# Fitting a minibinder to an ArsR-type protein

The target, an HTH arsR-type domain-containing protein from the Terrabacteria group: MKQKLLLSVDLDKIELPQILKSLSDPTRLSIVATLYSNNKECSCAIFEHLGKKSNLSQHYRNLRLNGLISVRRSGIHSYLNLRKKELNQKFPGLLENICRNWKHNNNSI

The starting minibinder, 68 residues long: SSAMLRLVRRESSDIANDDDPDDDDDSDIFALRLLLIWAAASGVSPEELREIVEEFARAMRAKRARRS

Modelled complex:
Amino acid sequence: MKQKLLLSVDLDKIELPQILKSLSDPTRLSIVATLYSNNKECSCAIFEHLGKKSNLSQHYRNLRLNGLISVRRSGIHSYLNLRKKELNQKFPGLLENICRNWKHNNNSI
Amino acid sequence: SSAMLRLVRRESSDIANDDDPDDDDDSDIFALRLLLIWAAASGVSPEELREIVEEFARAMRAKRARRS
């Protein structure tokens, strides 16, 4: 089985506006909020209801390049990890407050 | 709290004045909402948040006027 970790950005080079703009899309914010709540690596398959594969792939790339997630490919499957500990260290409370507010108001089911 | 307020004012100004043609007003407003959620949780007062929103609205109006 072939596995590949896609290149993750150095968070020391990522500024707050990049993070906020990456999260400023309902689909991307839903992906991040779900990863935050599940607190584990998740298959891209769980997000298929959010849009077409090509659009979702662009969202995953945006999140990865702006430092929100890491991506592991294994064959034809991709798996997403939220960089939660690193982001909490750099931006204390940011993800917690944004994700809890979003899920409570928009994805409370 | 004073350092957080200065950070939030700077970041809200950067959002409002970003003239990226791929960003629309709804995206900028969304980013501001996220910033304010974090600011409120970090001790920025309702009065300070209101001032930031008013400054943001003025900057967005000025941006729209330049595009007309």

The site combines hydrophobic target residues (L16, P17, L20, L23, L29, L94, I98) with polar ones (K21, S24, N97, N101), all in helices, beside a loop containing F91, P92 and G93. The binder lays helix 2 across this surface through F30, A31, L34, L35, I37, W38 and A41. Its helix 1 brings E11 against target L16 and P17, while its loop residues D18 and D23 form salt bridges with target K21.

Every structure and binding outcome here is a computational prediction, not a measurement. Each variant carries mutations in the binder and is made from, and compared with, the best design so far, called the incumbent.

## The binding face of helix 2

What happens when helix 2 takes I37→Q and W38→L?

Predicted binding is much weaker. In the incumbent, I37 rests on target N97 and N101, while W38 touches target L16, F91, G93 and L94 and hydrogen-bonds to the backbone of P92. The variant has no reliable placement on the target. Leucine lacks tryptophan's broad ring and NH donor, a plausible cause, although glutamine may contribute.

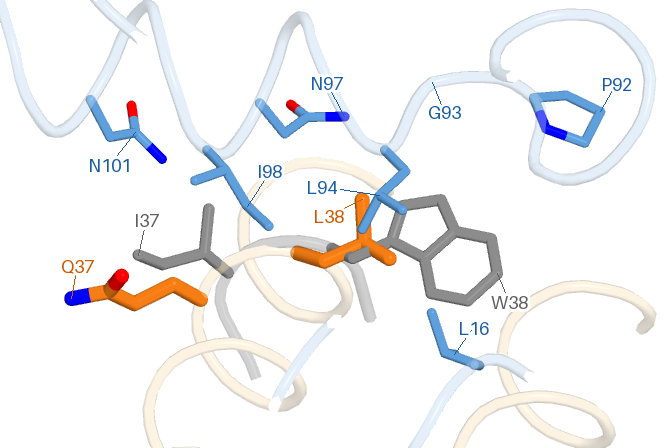
W38→L and I37→Q near target L16, P92, N97 and N101, with old side chains gray, new ones orange and target residues blue. The close-ups each come from a single predicted structure, whose polar contacts are dashed; the text follows the consensus of the predictions, so the two can differ.

How do A31→M and L34→M fare, in the middle of the same helix?

They bring a large predicted loss. A31 lies close enough to target S24 for a backbone hydrogen bond, and L34 sits against target L23 and I98. With the methionines, no dependable complex emerges. Their long side chains may crowd this close approach, but their effects cannot be separated.

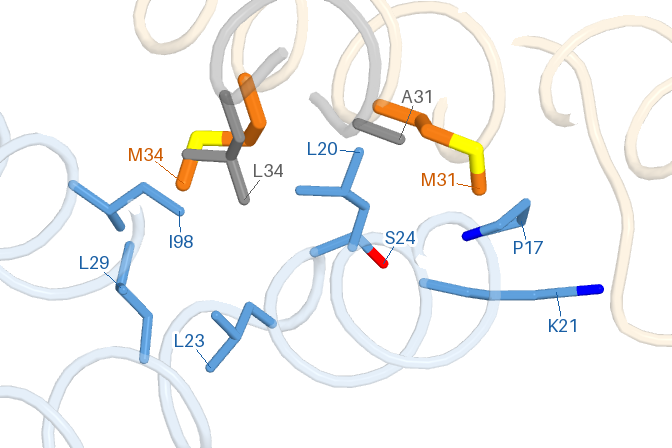
L34→M and A31→M beside target L20, L23, S24 and I98.

What follows from S12→A in helix 1 together with W38→V?

The variant comes out far behind in the prediction, with its position uncertain. S12 has no steady target contact, so suspicion falls on position 38. Valine is hydrophobic, but probably too short to span target L16, F91 and L94 as the indole ring does.

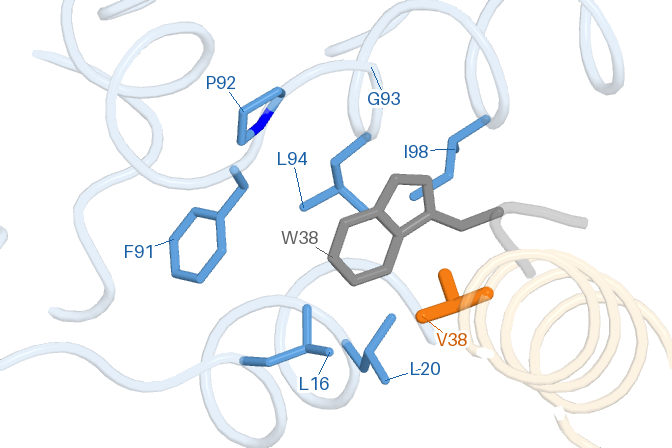
W38→V among target L16, F91, P92 and L94.

And if W38→V is paired with S68→Q, at the binder's C terminus?

The predicted loss is again large, and no bound arrangement can be trusted. S68 also lacks a lasting contact with the target. The same result with different peripheral partners strengthens the inference that replacing W38 does the damage.

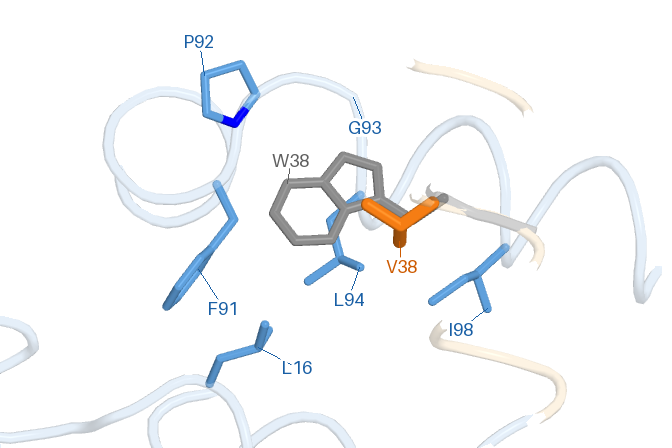
W38→V, with the variant laid onto the earlier design's pose, near target L16, F91, P92 and L94.

What is the effect of D18→W in the loop and L34→T in helix 2?

The pair is predicted to be strongly deleterious. Tryptophan cannot keep D18's salt bridge to target K21, and threonine offers target L23 and I98 a shorter, more polar partner. Either could matter, and the modelled complex is too uncertain to say which.

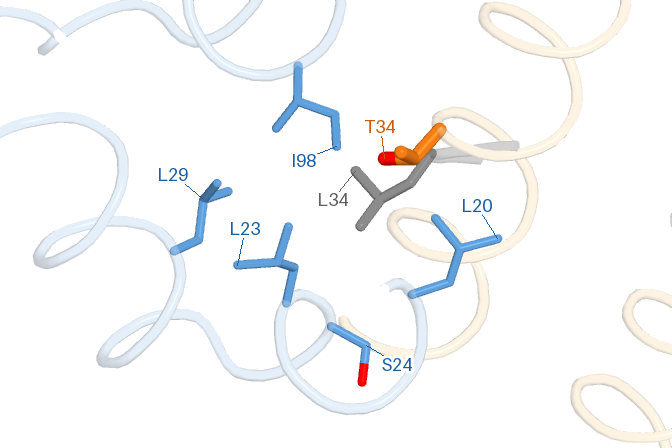
L34→T next to target L20, L23 and I98.

## Helix 1 and the surface around target K21 and S24

Where do E11→A in helix 1 and F30→L in helix 2 leave the design?

Predicted binding is much stronger, and this variant becomes the incumbent. A11 keeps the contacts with target L16 and P17, and binder L7 and D14 now reach L16 and P17, respectively. L30 retains only target S24, giving up the ring's contacts with D25, P26, L29 and W102. Removing a charged side chain from a nonpolar patch may let helix 1 settle closer, though neither mutation is tested alone.

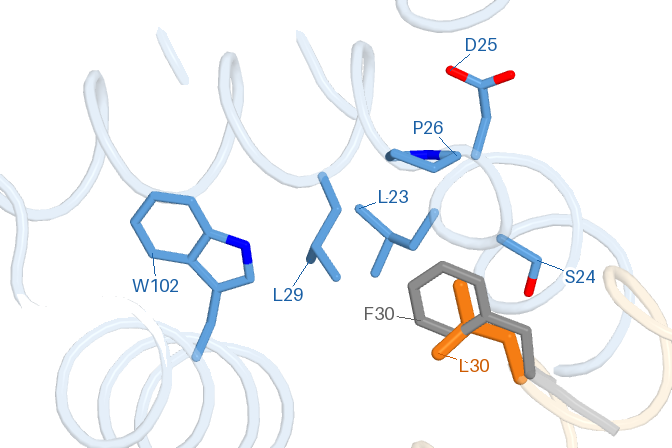
F30→L with target S24, D25, P26, L29 and W102.

Do D23→E in the loop and D28→A in helix 2 alter the picture?

Together they are predicted to be neutral, so the incumbent stays. Both aspartates form salt bridges with target K21 in the incumbent, and neither replacement holds a steady contact. These bridges seem dispensable, perhaps because water competes well for surface charges.

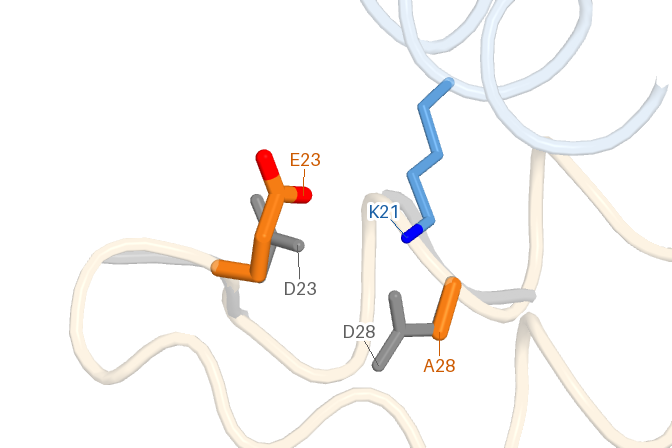
D23→E and D28→A around target K21.

What comes of L7→K in helix 1 with L35→V in helix 2?

A large predicted loss results, with no well-defined binding mode. L7 lies against target L16, and L35 against target L20. Lysine would bring a charge to the first leucine, while valine would reach less far toward the second, so both may undermine the hydrophobic patch.

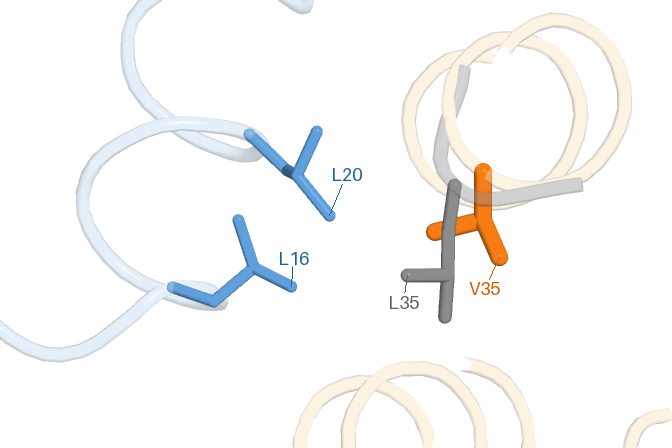
L35→V facing target L16 and L20.

## Along helix 2 and its helix 1 flank

How does helix 2 respond to L30→S and I37→L?

Predicted binding is about the same, and neither mutation is carried forward. S30 still touches target S24, and L37 still meets target N97 and N101. Binder A31 trades its backbone hydrogen bond with target S24 for contact with K21, and binder D14 approaches the like charge of target E15. Positions 30 and 37 appear to allow some latitude, unless opposing effects cancel.

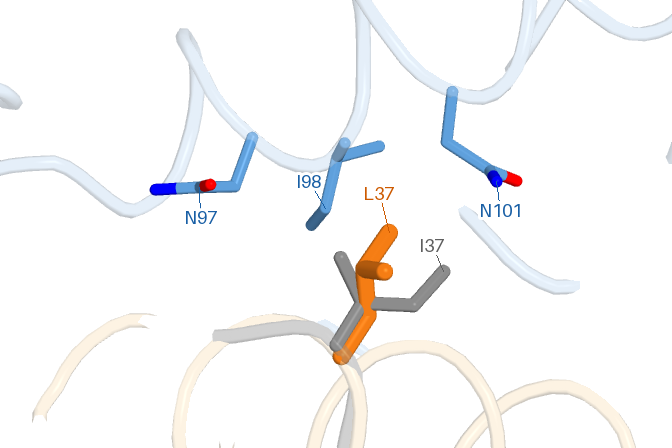
I37→L alongside target N97, I98 and N101.

What about the aliphatic pair A31→L and L34→I?

It falls far behind in the prediction. The incumbent's A31 tucks against target L20 as well as bonding to S24, whereas the variant cannot be placed with confidence. Leucine may be too bulky there, and isoleucine, branching nearer the backbone, may fit target L23 and I98 less well than L34.

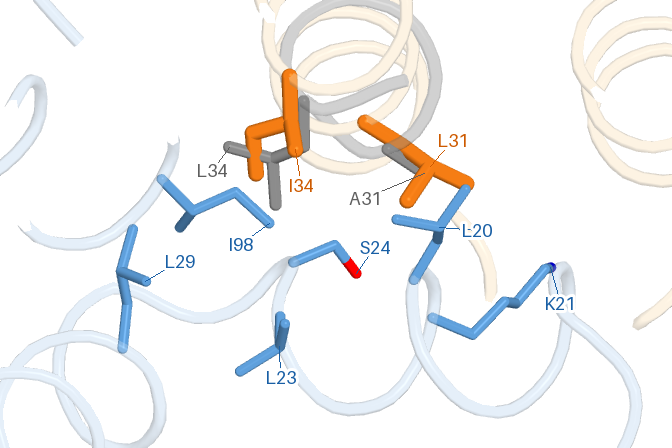
L34→I and A31→L amid target L20, L23, S24 and I98.

Which way do A31→I and I37→T move the prediction?

The modelled interface deteriorates sharply. I31 contacts target L20, K21 and S24, but the backbone hydrogen bond to S24 is gone. T37 keeps target N97 and N101 as neighbours. Binder D20 replaces D28 as a salt-bridge partner of target K21, and L30 gains target D25 and L29. These shifts suggest that bulk at 31 displaces the helix, though threonine's low helix propensity could also count.

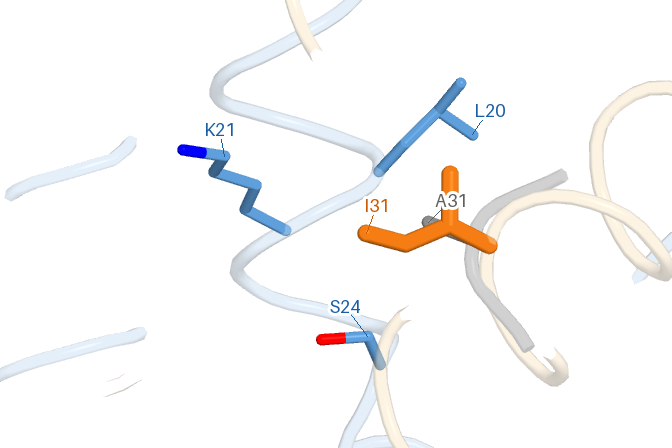
A31→I against target L20, K21 and S24.

What does W38→A do in company with E48→D in helix 3?

Predicted binding is far weaker, with no credible docked structure. E48 makes no consistent target contact, so W38 is again the likely explanation. A methyl group can neither cover target L16, F91 and L94 nor donate a hydrogen bond to the backbone of P92.

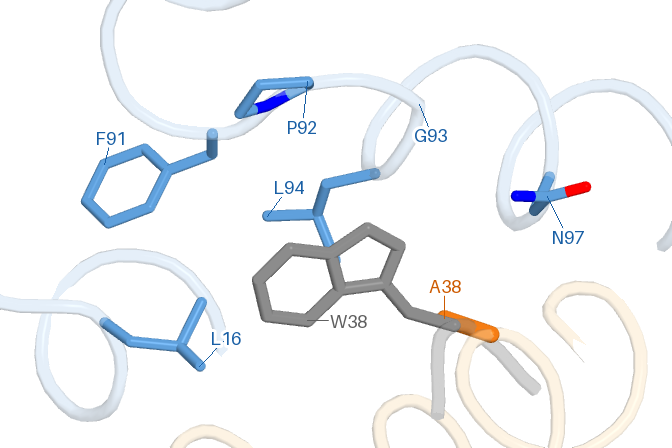
W38→A near target L16, F91, P92 and L94.

Suppose helices 1 and 2 each receive a leucine, through A11→L and S27→L?

The outcome is a large predicted loss. L11 still touches target L16 and P17, but binder L7 and D14 lose those partners, as though the larger side chain props helix 1 away. S27 only grazes target K21 and S24, whereas L27 rests on K21, as A31 now does. Position 27's share in the loss is unresolved.

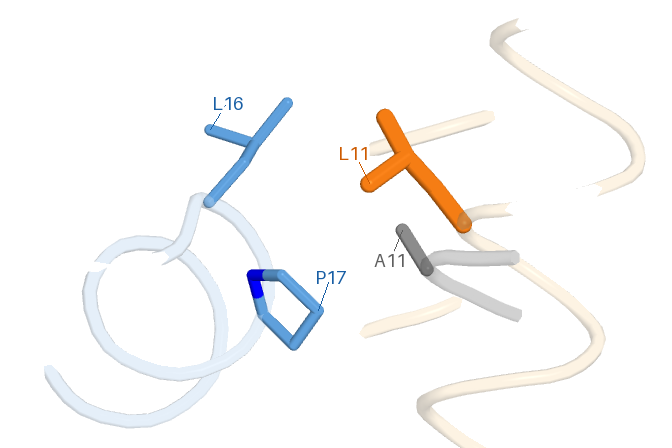
A11→L beside target L16 and P17.

How does a variant with I37→H and W38→S compare?

It comes out far behind in the prediction and finds no convincing position. Serine cannot replace the indole's surface against target L16, F91 and L94, consistent with the other replacements of W38. Whether histidine suits target N97 and N101 remains unknown.

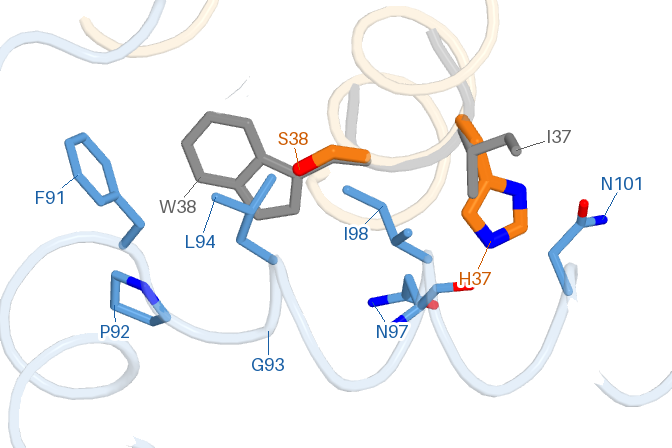
W38→S and I37→H, with the variant laid onto the earlier design's pose, near target F91, P92, N97 and N101.

## The target's surface from L16 to L29

What results from D28→L and L30→M, early in helix 2?

This is a predicted gain, and the variant becomes the incumbent. L28 packs against target K21 in place of the salt bridge, M30 keeps the contact with target S24, and binder A31 also reaches K21. Lysine has a long hydrocarbon stem beneath its charge, which leucine may cover usefully. Methionine could equally share the credit.

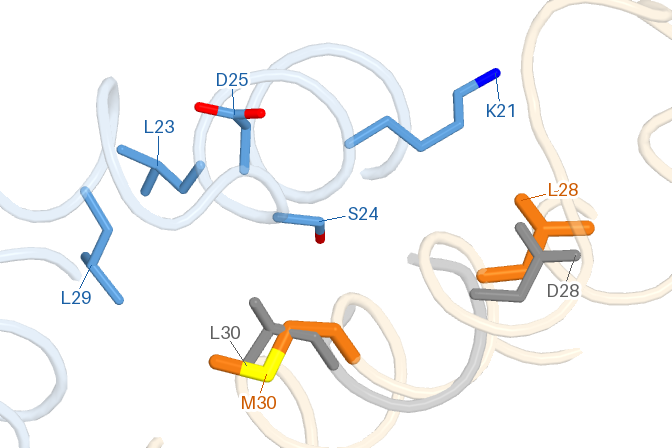
L30→M and D28→L with target K21, S24 and L29.

What if M30→F restores the original ring, alongside L34→V?

Predicted binding becomes much weaker. F30 spreads over target L23, S24 and L29, while V34 keeps target I98 but exchanges L23 for L20. Binder L35 gains target L16 as L7 loses it. The incumbent's backbone hydrogen bond from S27 to target S24 disappears, as does A31's contact with target K21. A larger residue and a smaller one a turn apart may tilt the helix.

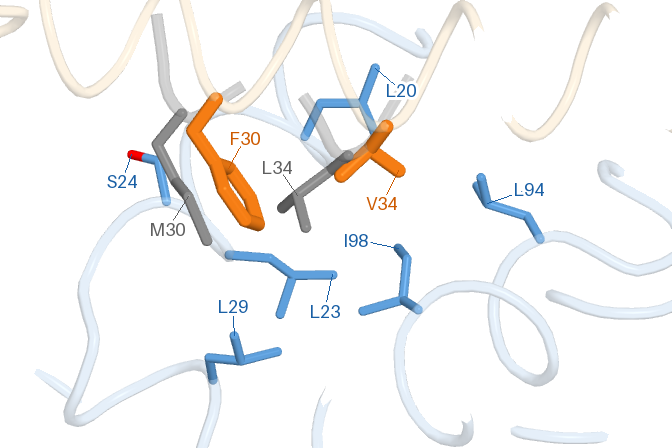
L34→V and M30→F among target L20, L23, S24, L29 and I98.

What do A11→I in helix 1 and A41→L late in helix 2 bring about?

The modelled interface deteriorates severely, leaving no trustworthy complex. In the incumbent, A11 nestles against target L16 and P17, and A41 against target N97. Both spots may have room for little more than a methyl group, though either mutation could account for the loss.

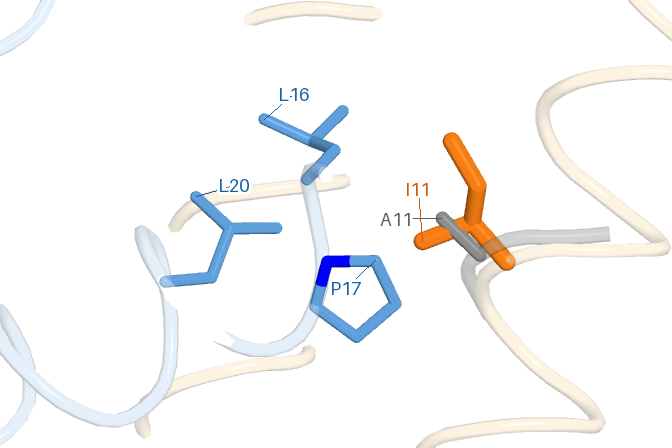
A11→I near target L16, P17 and L20.

How are the asparagines of A31→N and L34→N received?

They are predicted to be highly deleterious. N31 touches target L20 and S24 without alanine's backbone hydrogen bond. N34 stays against target I98 and hydrogen-bonds to the backbone of L23. Binder D20 and M30 gain contacts, but A11 and I15 leave target P17, and S27 loses its bond to target S24. The new hydrogen bond probably cannot repay the cost of stripping water from amides in a hydrophobic setting.

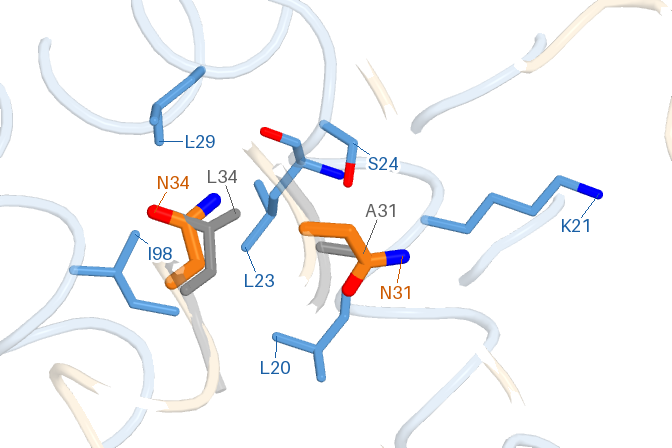
L34→N and A31→N beside target L20, L23, S24 and I98.

How do aromatic rings fare when introduced by A11→F and L28→Y?

This variant comes out far behind in the prediction. F11 keeps target P17 but swaps L16 for L20, while Y28 lies on target K21 as leucine does. Binder R10 gains a salt bridge with target E15, and M30 reaches target D25 and L29, yet I15 and A31 lose target P17 and K21, respectively. Crowding at position 11 would fit its other large side chains, although tyrosine may contribute.

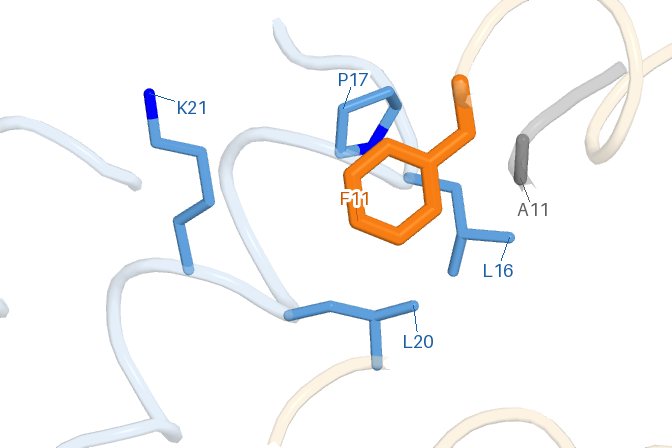
A11→F near target L16, P17, L20 and K21.

## The whole interface

The best design overall carries E11→A, D28→L and F30→M. Its modelled interface is confident, and its predicted binding is much stronger than that of the start.

Its sequence: SSAMLRLVRRASSDIANDDDPDDDDDSLIMALRLLLIWAAASGVSPEELREIVEEFARAMRAKRARRS

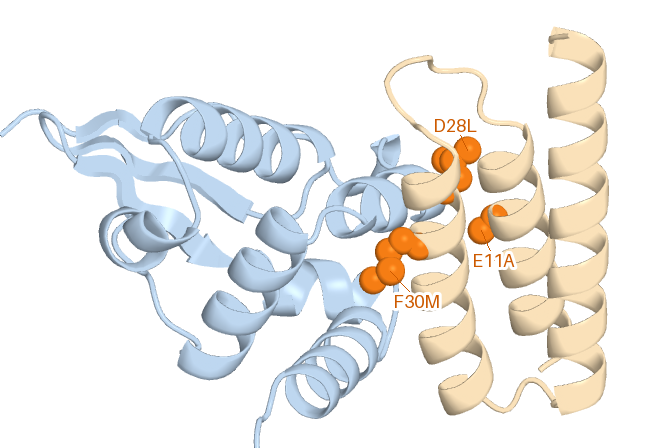
The final complex, with the target pale blue, the binder pale orange and the side chains of A11, L28 and M30 as orange spheres.

The predictions favor a hydrophobic face on helix 2, with tryptophan at 38 to cover target L16, F91 and L94 and bond to the backbone of P92, leucine at 34 against target L23 and I98, and leucine at 35 against target L20. Every variant replacing one of these shows a large predicted loss. Because mutations come in pairs, the case is firmest for W38 and more tentative elsewhere.

Where the binder approaches closely, the predictions prefer alanine: at 11 against target L16 and P17, at 31 against target L20, K21 and S24, and possibly at 41 against target N97. Around the edges, the favored design has leucine at 7 beside target L16, leucine at 28 along target K21 and methionine at 30 beside target S24. Position 37 appears to accept isoleucine or leucine, and the salt bridges from 23 and 28 seem optional.

The changes to avoid, on these predictions, are smaller side chains at 38, bulk at 11 or 31, polar or beta-branched residues at 34, and probably charges facing target L16.